# Fitting a helical minibinder to ribosomal protein uL13

A protein surface that mixes positive charges with nonpolar patches poses two problems at once: a binder must cover the patches and still leave the charges with water or suitable partners. Such a site lies on bacterial uL13, a protein of the large ribosomal subunit. All structures and binding effects described here came from computation, and none was measured in a laboratory.

Target sequence: MTKKIPIREYVIDAAGQALGRVATQAALRLRGKDQTDFAPHLAPTVTVKVINAGRIKVTPKKLQEKLYRHYTGHPGGLRETTMARLLEKKGWDEVIRKAVYGMLPANRLRAVMMTKLTITE

Starting binder sequence: DSEEELDRLFDAAEEAENSGSEEDLRELDEILDDYLDAVDDAKSERERSRIIDRYYDKLIDILRRN

Backbone model:
């Protein structure tokens, strides 16, 4: 009978973990499928905080070989950036957000779920 | 529906993480990193669904060993 929905706050310690596992853990919690949404028009009442993102386990090979592709919308506008360069320019915040985004279902709520994700190095 | 396929993948990954040995966790790390790379390169929802199924099978192999 109660209408009160508990707020779930998840903390993921990224130290020593591989990027894929951190992103999977975050995506699983952001989906909030075991939560009851109390407020209509809002995503589930879940927040996810990734801490120690700068200590994510990554190999030198992955840093140099993983490519992130960005299309600028102009002729010849495909850009490719290595993980190492993206980390240098945008930090772990961007790298983790890209990974989590790719792991969330492609539905209308994905953008809202991403607003519930906080990343600290 | 790709959302249901994705749910199965992530549920299997969580189960493997909770019950796996240290060697299973290292394999889980490799599987999830490879999945992320593959899904980033997918050009259609059909290709994405095939990738989800392929990596789900790999996670199930871990669970069957435990």

The binder had 66 residues in three helices. Helix 1 ran past target L28, R31 and P105, helix 2 crossed target R21, M103 and several lysines, and helix 3 reached the backbone of target G102. Each mutant was compared with the template, meaning the best design up to that point. All edits were made in the binder.

## 1. D11V, L25W and D41W

Binder D11 grazed target L28, L25 lay against target R21, and D41 formed a salt bridge with target R69. Computed binding went down when all three were replaced. W41 rested on target L67, R69 and E80, but its salt bridge was gone, as was that between binder D40 and target K66. W25 kept only a backbone hydrogen bond, and V11 made no lasting contact. The added bulk may not have repaid the lost charge pairs, though no single edit could be blamed.

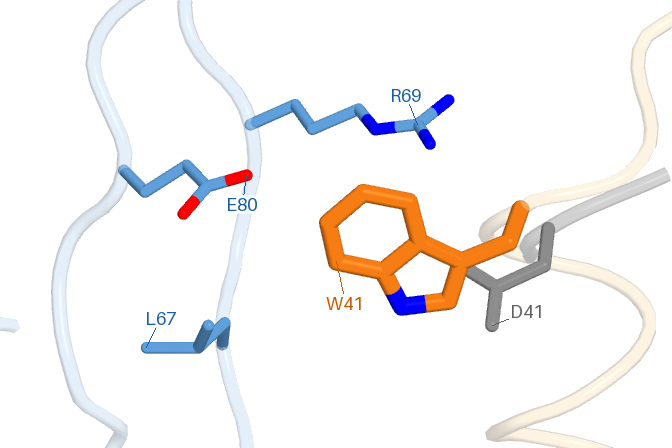
D41W near target L67, R69 and E80, with the old side chain gray, the new one orange and target residues blue. Here and below, any dashes link polar atoms that lie close in one sampled model; some don't hold up in repeat predictions, and the text doesn't count them.

## 2. D29Y

Binder D29, in helix 2, touched target A18 and formed salt bridges with target R21 and K57. The tyrosine mutant scored far below the template. It had no reliable bound position, plausibly because a large neutral ring could not replace a carboxylate between two positive groups.

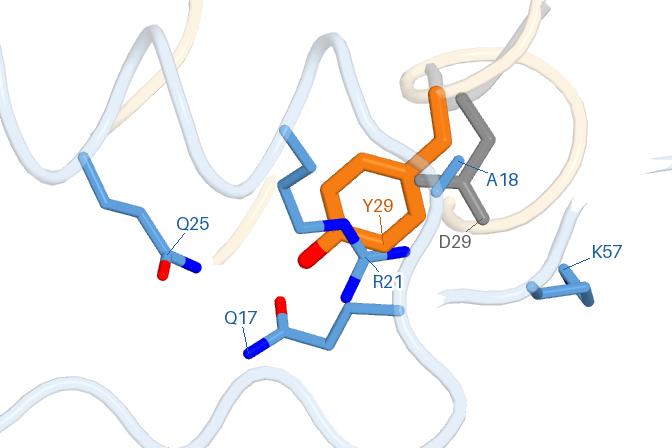
D29Y laid onto the template's pose, near target A18, R21 and K57.

## 3. E45D

Binder E45, in helix 3, only brushed target A106. Shortening it was predicted to be harmless but brought no gain. D45 had no persistent target contact, suggesting that this position contributed little.

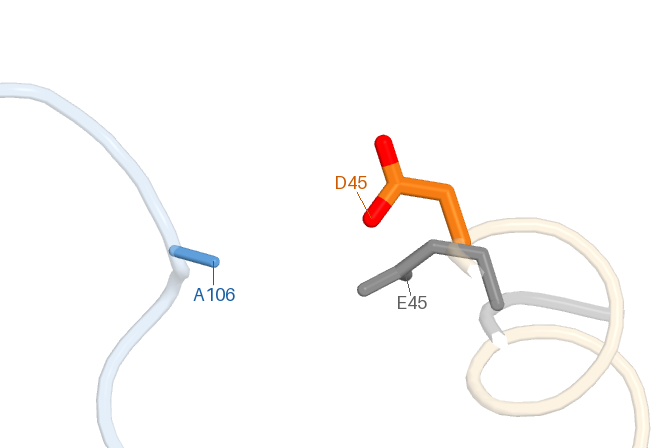
E45D beside target A106.

## 4. D29W

Tryptophan replaced the binder aspartate that bridged target R21 and K57. Computed binding fell steeply. The complex again could not be modelled with confidence, consistent with lost charge, excess bulk or both.

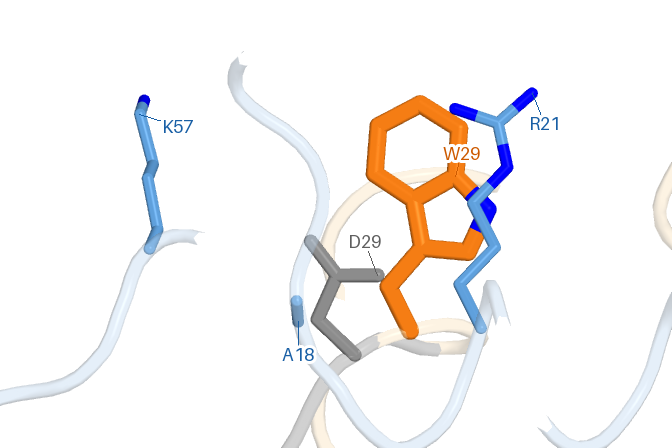
D29W with target A18, R21 and K57.

## 5. F10L

Binder F10, in helix 1, lay against target T24, A27, R31 and M103. Leucine scored far above it, and this mutant became the template. L10 retained T24, R31 and M103 while trading A27 for target L28, and binder L6 gained contact with target M103 and L104. A smaller, more adaptable side chain may have let the helix settle closer, although backbone hydrogen bonds to target G20 and from binder R48 to target G102 were lost.

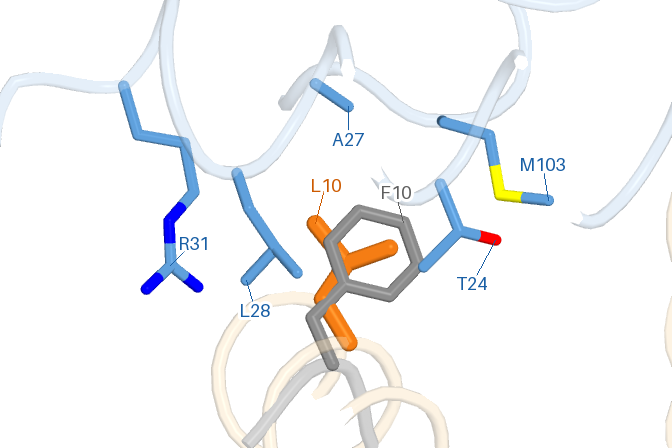
F10L among target T24, A27, L28, R31 and M103.

## 6. D11L, E17N and Y35F

Binder D11 was at the fringe of target L28. E17 formed a salt bridge with target R21 and a hydrogen bond with target Q25, while Y35 covered target M103 and hydrogen-bonded to the backbone of target G102. The combination was predicted to be helpful and was carried forward as the template.

L11 now nestled against target L28, N17 hydrogen-bonded to R21, and F35 stayed on M103. Binder L25 also gained packing against R21, and D29 gained a hydrogen bond to the backbone of target A18. Better nonpolar coverage and a better arrangement around R21 were both possible causes, but this mutant could not separate them.

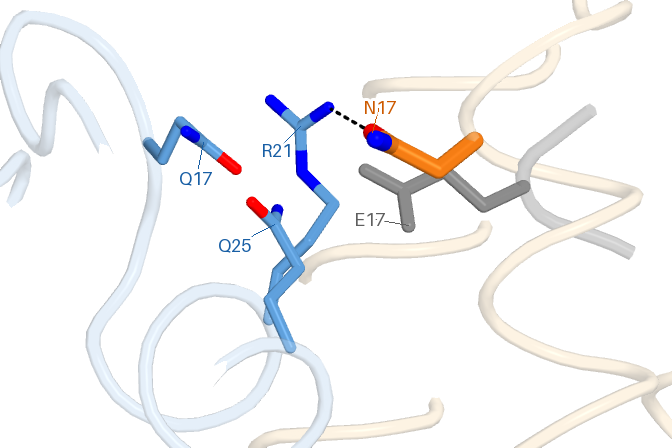
E17N near target Q17, R21 and Q25.

## 7. D7W, L10F and D29M

Binder D7 paired with target R31, L10 covered target T24, A27 and L28, and D29 held target R21 and K57. Together the edits were predicted to be very harmful. No dependable bound arrangement emerged. Removing either acid or restoring the phenylalanine could have contributed.

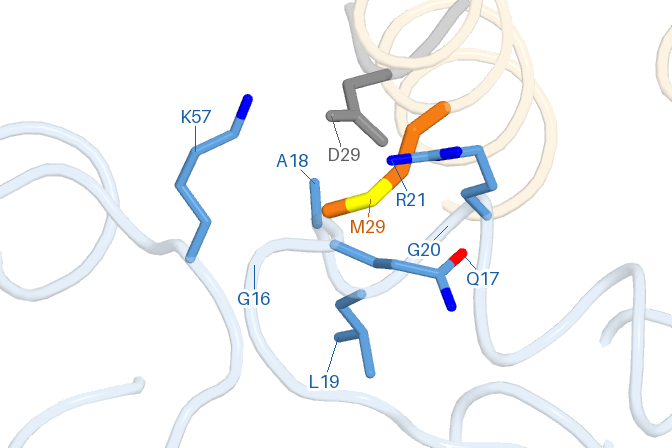
D29M superimposed on the template's pose, near target A18, R21 and K57.

## 8. L10Y

Tyrosine took the place of the binder leucine on target T24, A27 and L28. Computed binding hardly moved, and the template was kept. Y10 touched target A27, L28 and R31 and hydrogen-bonded to the backbone of target M103. A ring could therefore fit here, and the hydroxyl may have supplied compensation that phenylalanine lacked.

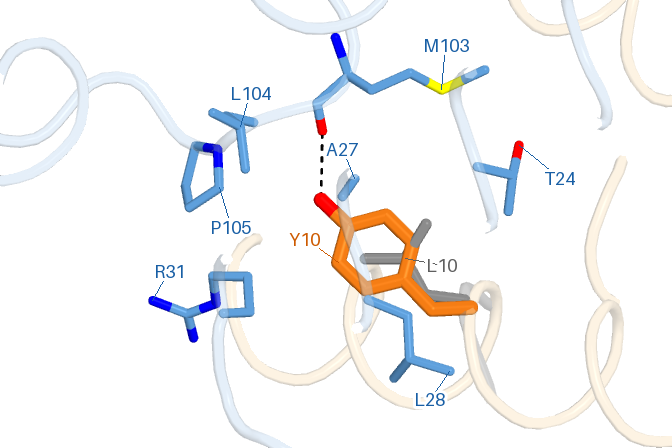
L10Y with target T24, A27, L28, R31 and M103.

## 9. E3N, D7E and L36M

Binder E3 and D7 both formed salt bridges with target R31, and L36 sat on target L19, A99 and M103. The mutant scored about level with the template and was not adopted. N3 gave up its salt bridge but stayed on target P105, E7 kept the pairing with R31, and M36 preserved the leucine's contacts while adding target G20. The main interactions apparently survived these modest edits.

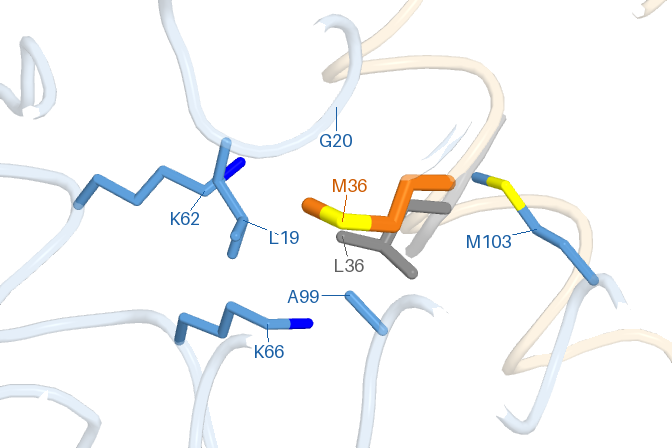
L36M near target L19, G20, A99 and M103.

## 10. R48V

Binder R48 hydrogen-bonded to the backbone of target G102 and L104. Valine was predicted to be harmless, though no improvement. V48 made no regular contact with the target, so those bonds probably offered little net advantage over bonds to water.

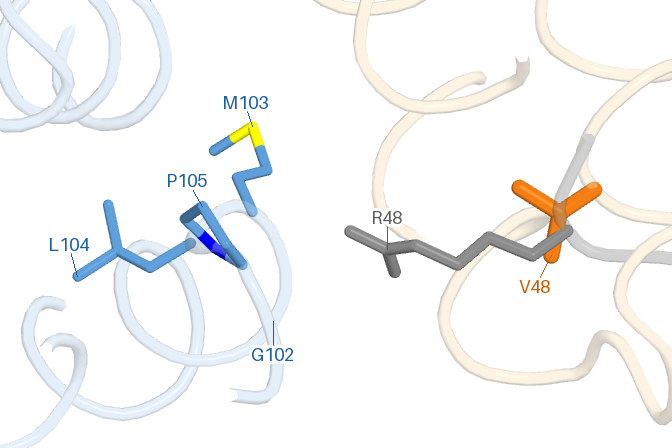
R48V beside target G102, M103, L104 and P105.

## 11. E14W

Binder E14 leaned on target L28 and formed a salt bridge with target R29. With tryptophan, computed binding went down. W14 touched target Q25 and L28 but could not pair with the arginine, and binder D29 lost its hydrogen bond to target A18. Glutamate seemed better suited because it offered both a short hydrocarbon stretch and a charged tip.

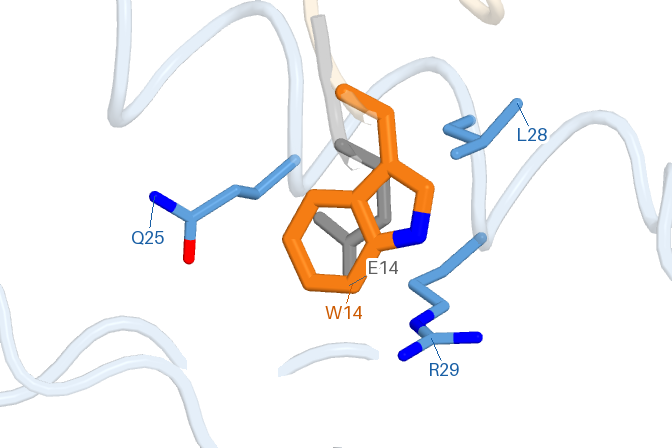
E14W near target Q25, L28 and R29.

## 12. R26M, D29E and L36F

Binder R26 skimmed target K57, D29 bridged target R21 and K57, and L36 covered target L19, A99 and M103. This mutant scored far below the template. M26 had no stable contact, and F36 kept the leucine's partners and added target K66. E29 retained the salt bridge to K57 but not to R21, which also lost its packing with binder L25 and L28. The longer acid may have disturbed this cluster, but crowding by F36 could not be excluded.

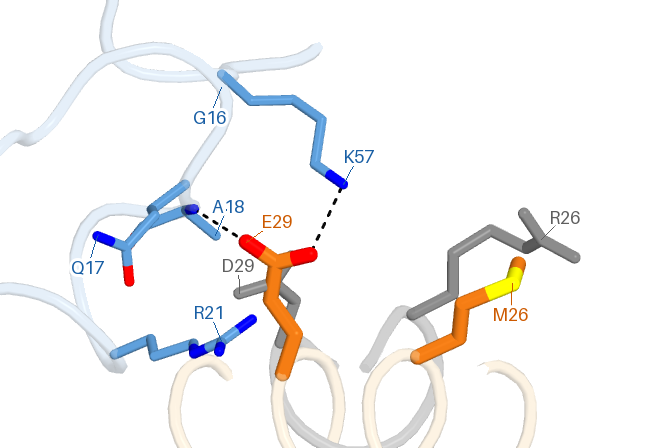
D29E and R26M near target A18, R21 and K57.

## 13. D29F

Besides its salt bridges to target R21 and K57, binder D29 hydrogen-bonded to the backbone of target A18 in this template. Phenylalanine was predicted to be severely harmful. The binder's placement became uncertain, as with the other rings tried here, probably because none could reproduce the compact acid's polar network.

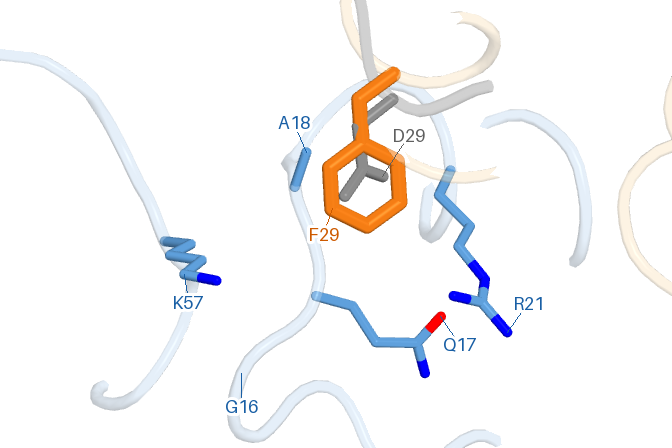
D29F with target A18, R21 and K57.

## 14. D40K

Binder D40 formed a salt bridge with target K66. Reversing its charge left computed binding essentially unchanged, so the template stayed. K40 made no sustained target contact. The flexible lysine could presumably turn toward water, and binder D37, which also paired with K66, remained available.

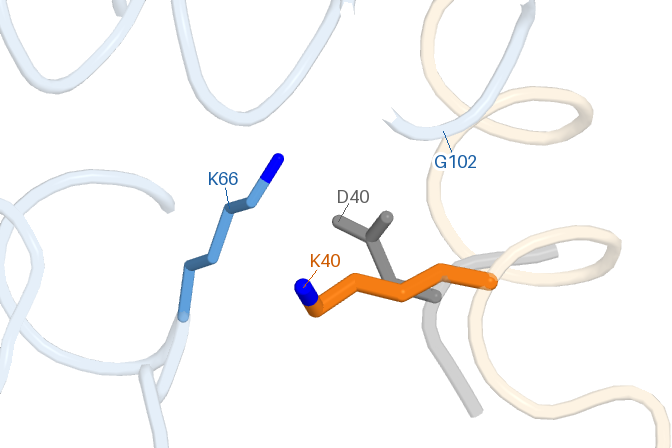
D40K with target K66 and G102.

## 15. L10E

Glutamate replaced binder L10 on the patch formed by target T24, A27 and L28. Computed binding dropped sharply. E10 still touched A27 and L28 and even formed a salt bridge with target R31. Stripping water from a charge in this largely nonpolar setting likely cost more than the bridge returned.

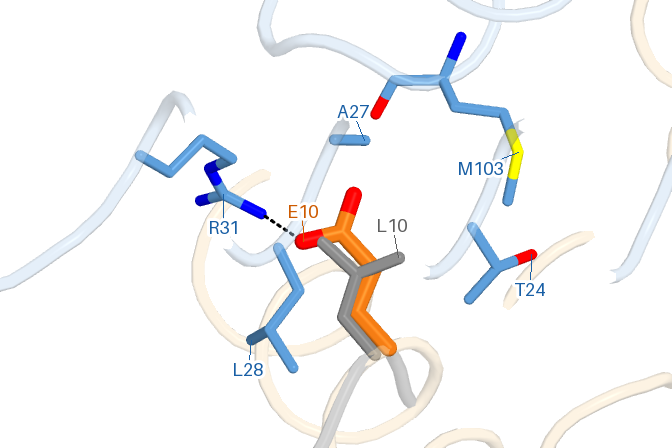
L10E among target T24, A27, L28, R31 and M103.

## 16. N17E

Binder N17 hydrogen-bonded to target R21, and this edit restored the original glutamate. The mutant scored below the template. E17 recovered its salt bridge with R21 and its hydrogen bond to target Q25, but binder L25 and D29 lost packing against R21, and D29 lost its bond to target A18. This reversal isolated a predicted benefit of asparagine, which perhaps left R21 better placed for helix 2.

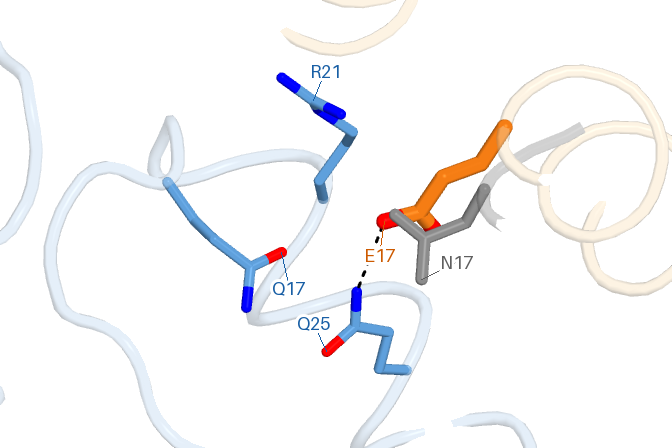
N17E near target Q17, R21 and Q25.

## 17. L6F, D29W and D33N

Binder L6 rested on target L104 and P105, D29 paired with target R21 and K57, and D33 hydrogen-bonded to the backbone of target G20. Computed binding went far down. The model gave no trustworthy docking position. Since D29W alone had been very damaging on an earlier template, little could be inferred about the other two edits.

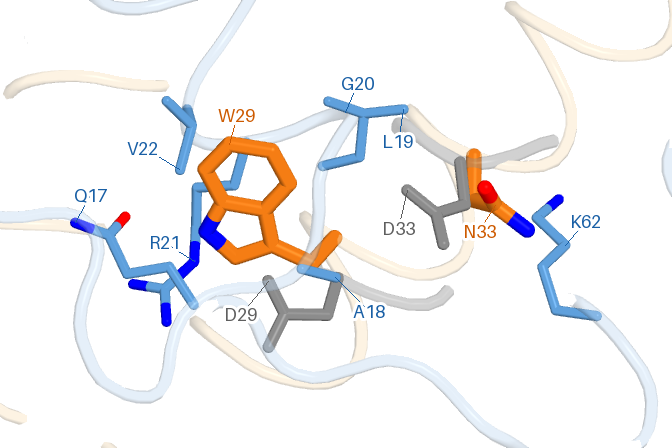
D29W and D33N overlaid on the template's pose, near target A18, G20, R21 and K62.

## What the target favored

The best design was mutant 6, carrying F10L, D11L, E17N and Y35F. It scored far above the starting binder, and its interface was predicted with confidence.

Final binder sequence: DSEEELDRLLLAAEEANNSGSEEDLRELDEILDDFLDAVDDAKSERERSRIIDRYYDKLIDILRRN

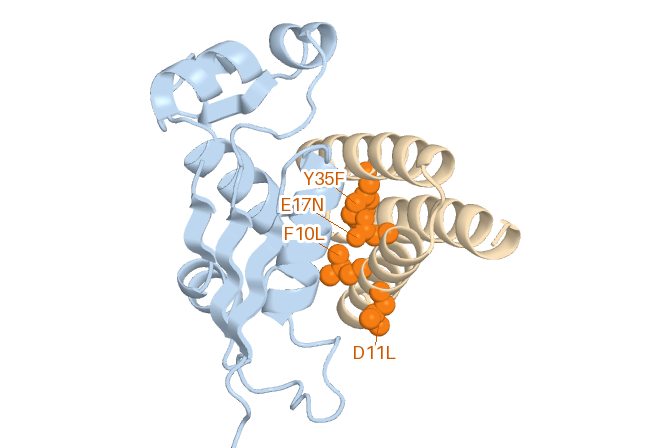
The final complex, with the target pale blue, the binder pale orange and side chains that differ from the start shown as orange spheres.

The predictions favored a compact polar network around target R21, with aspartate at binder position 29, also reaching target K57 and A18, and asparagine at 17. They favored glutamate at 14, facing target R29, and leucine at 10, on target T24, A27 and L28, where tyrosine did about as well. Binder L6, L11, L32, F35 and L36 completed the nonpolar contact, although their individual contributions were not isolated. The tested edits at 40, 45 and 48 made little difference.

The predictions argued against aromatic rings at 29, tryptophan at 14, and glutamate or phenylalanine at 10. They also argued against adding an acid merely because an arginine was near: at both 10 and 17, a salt bridge appeared while computed binding went down.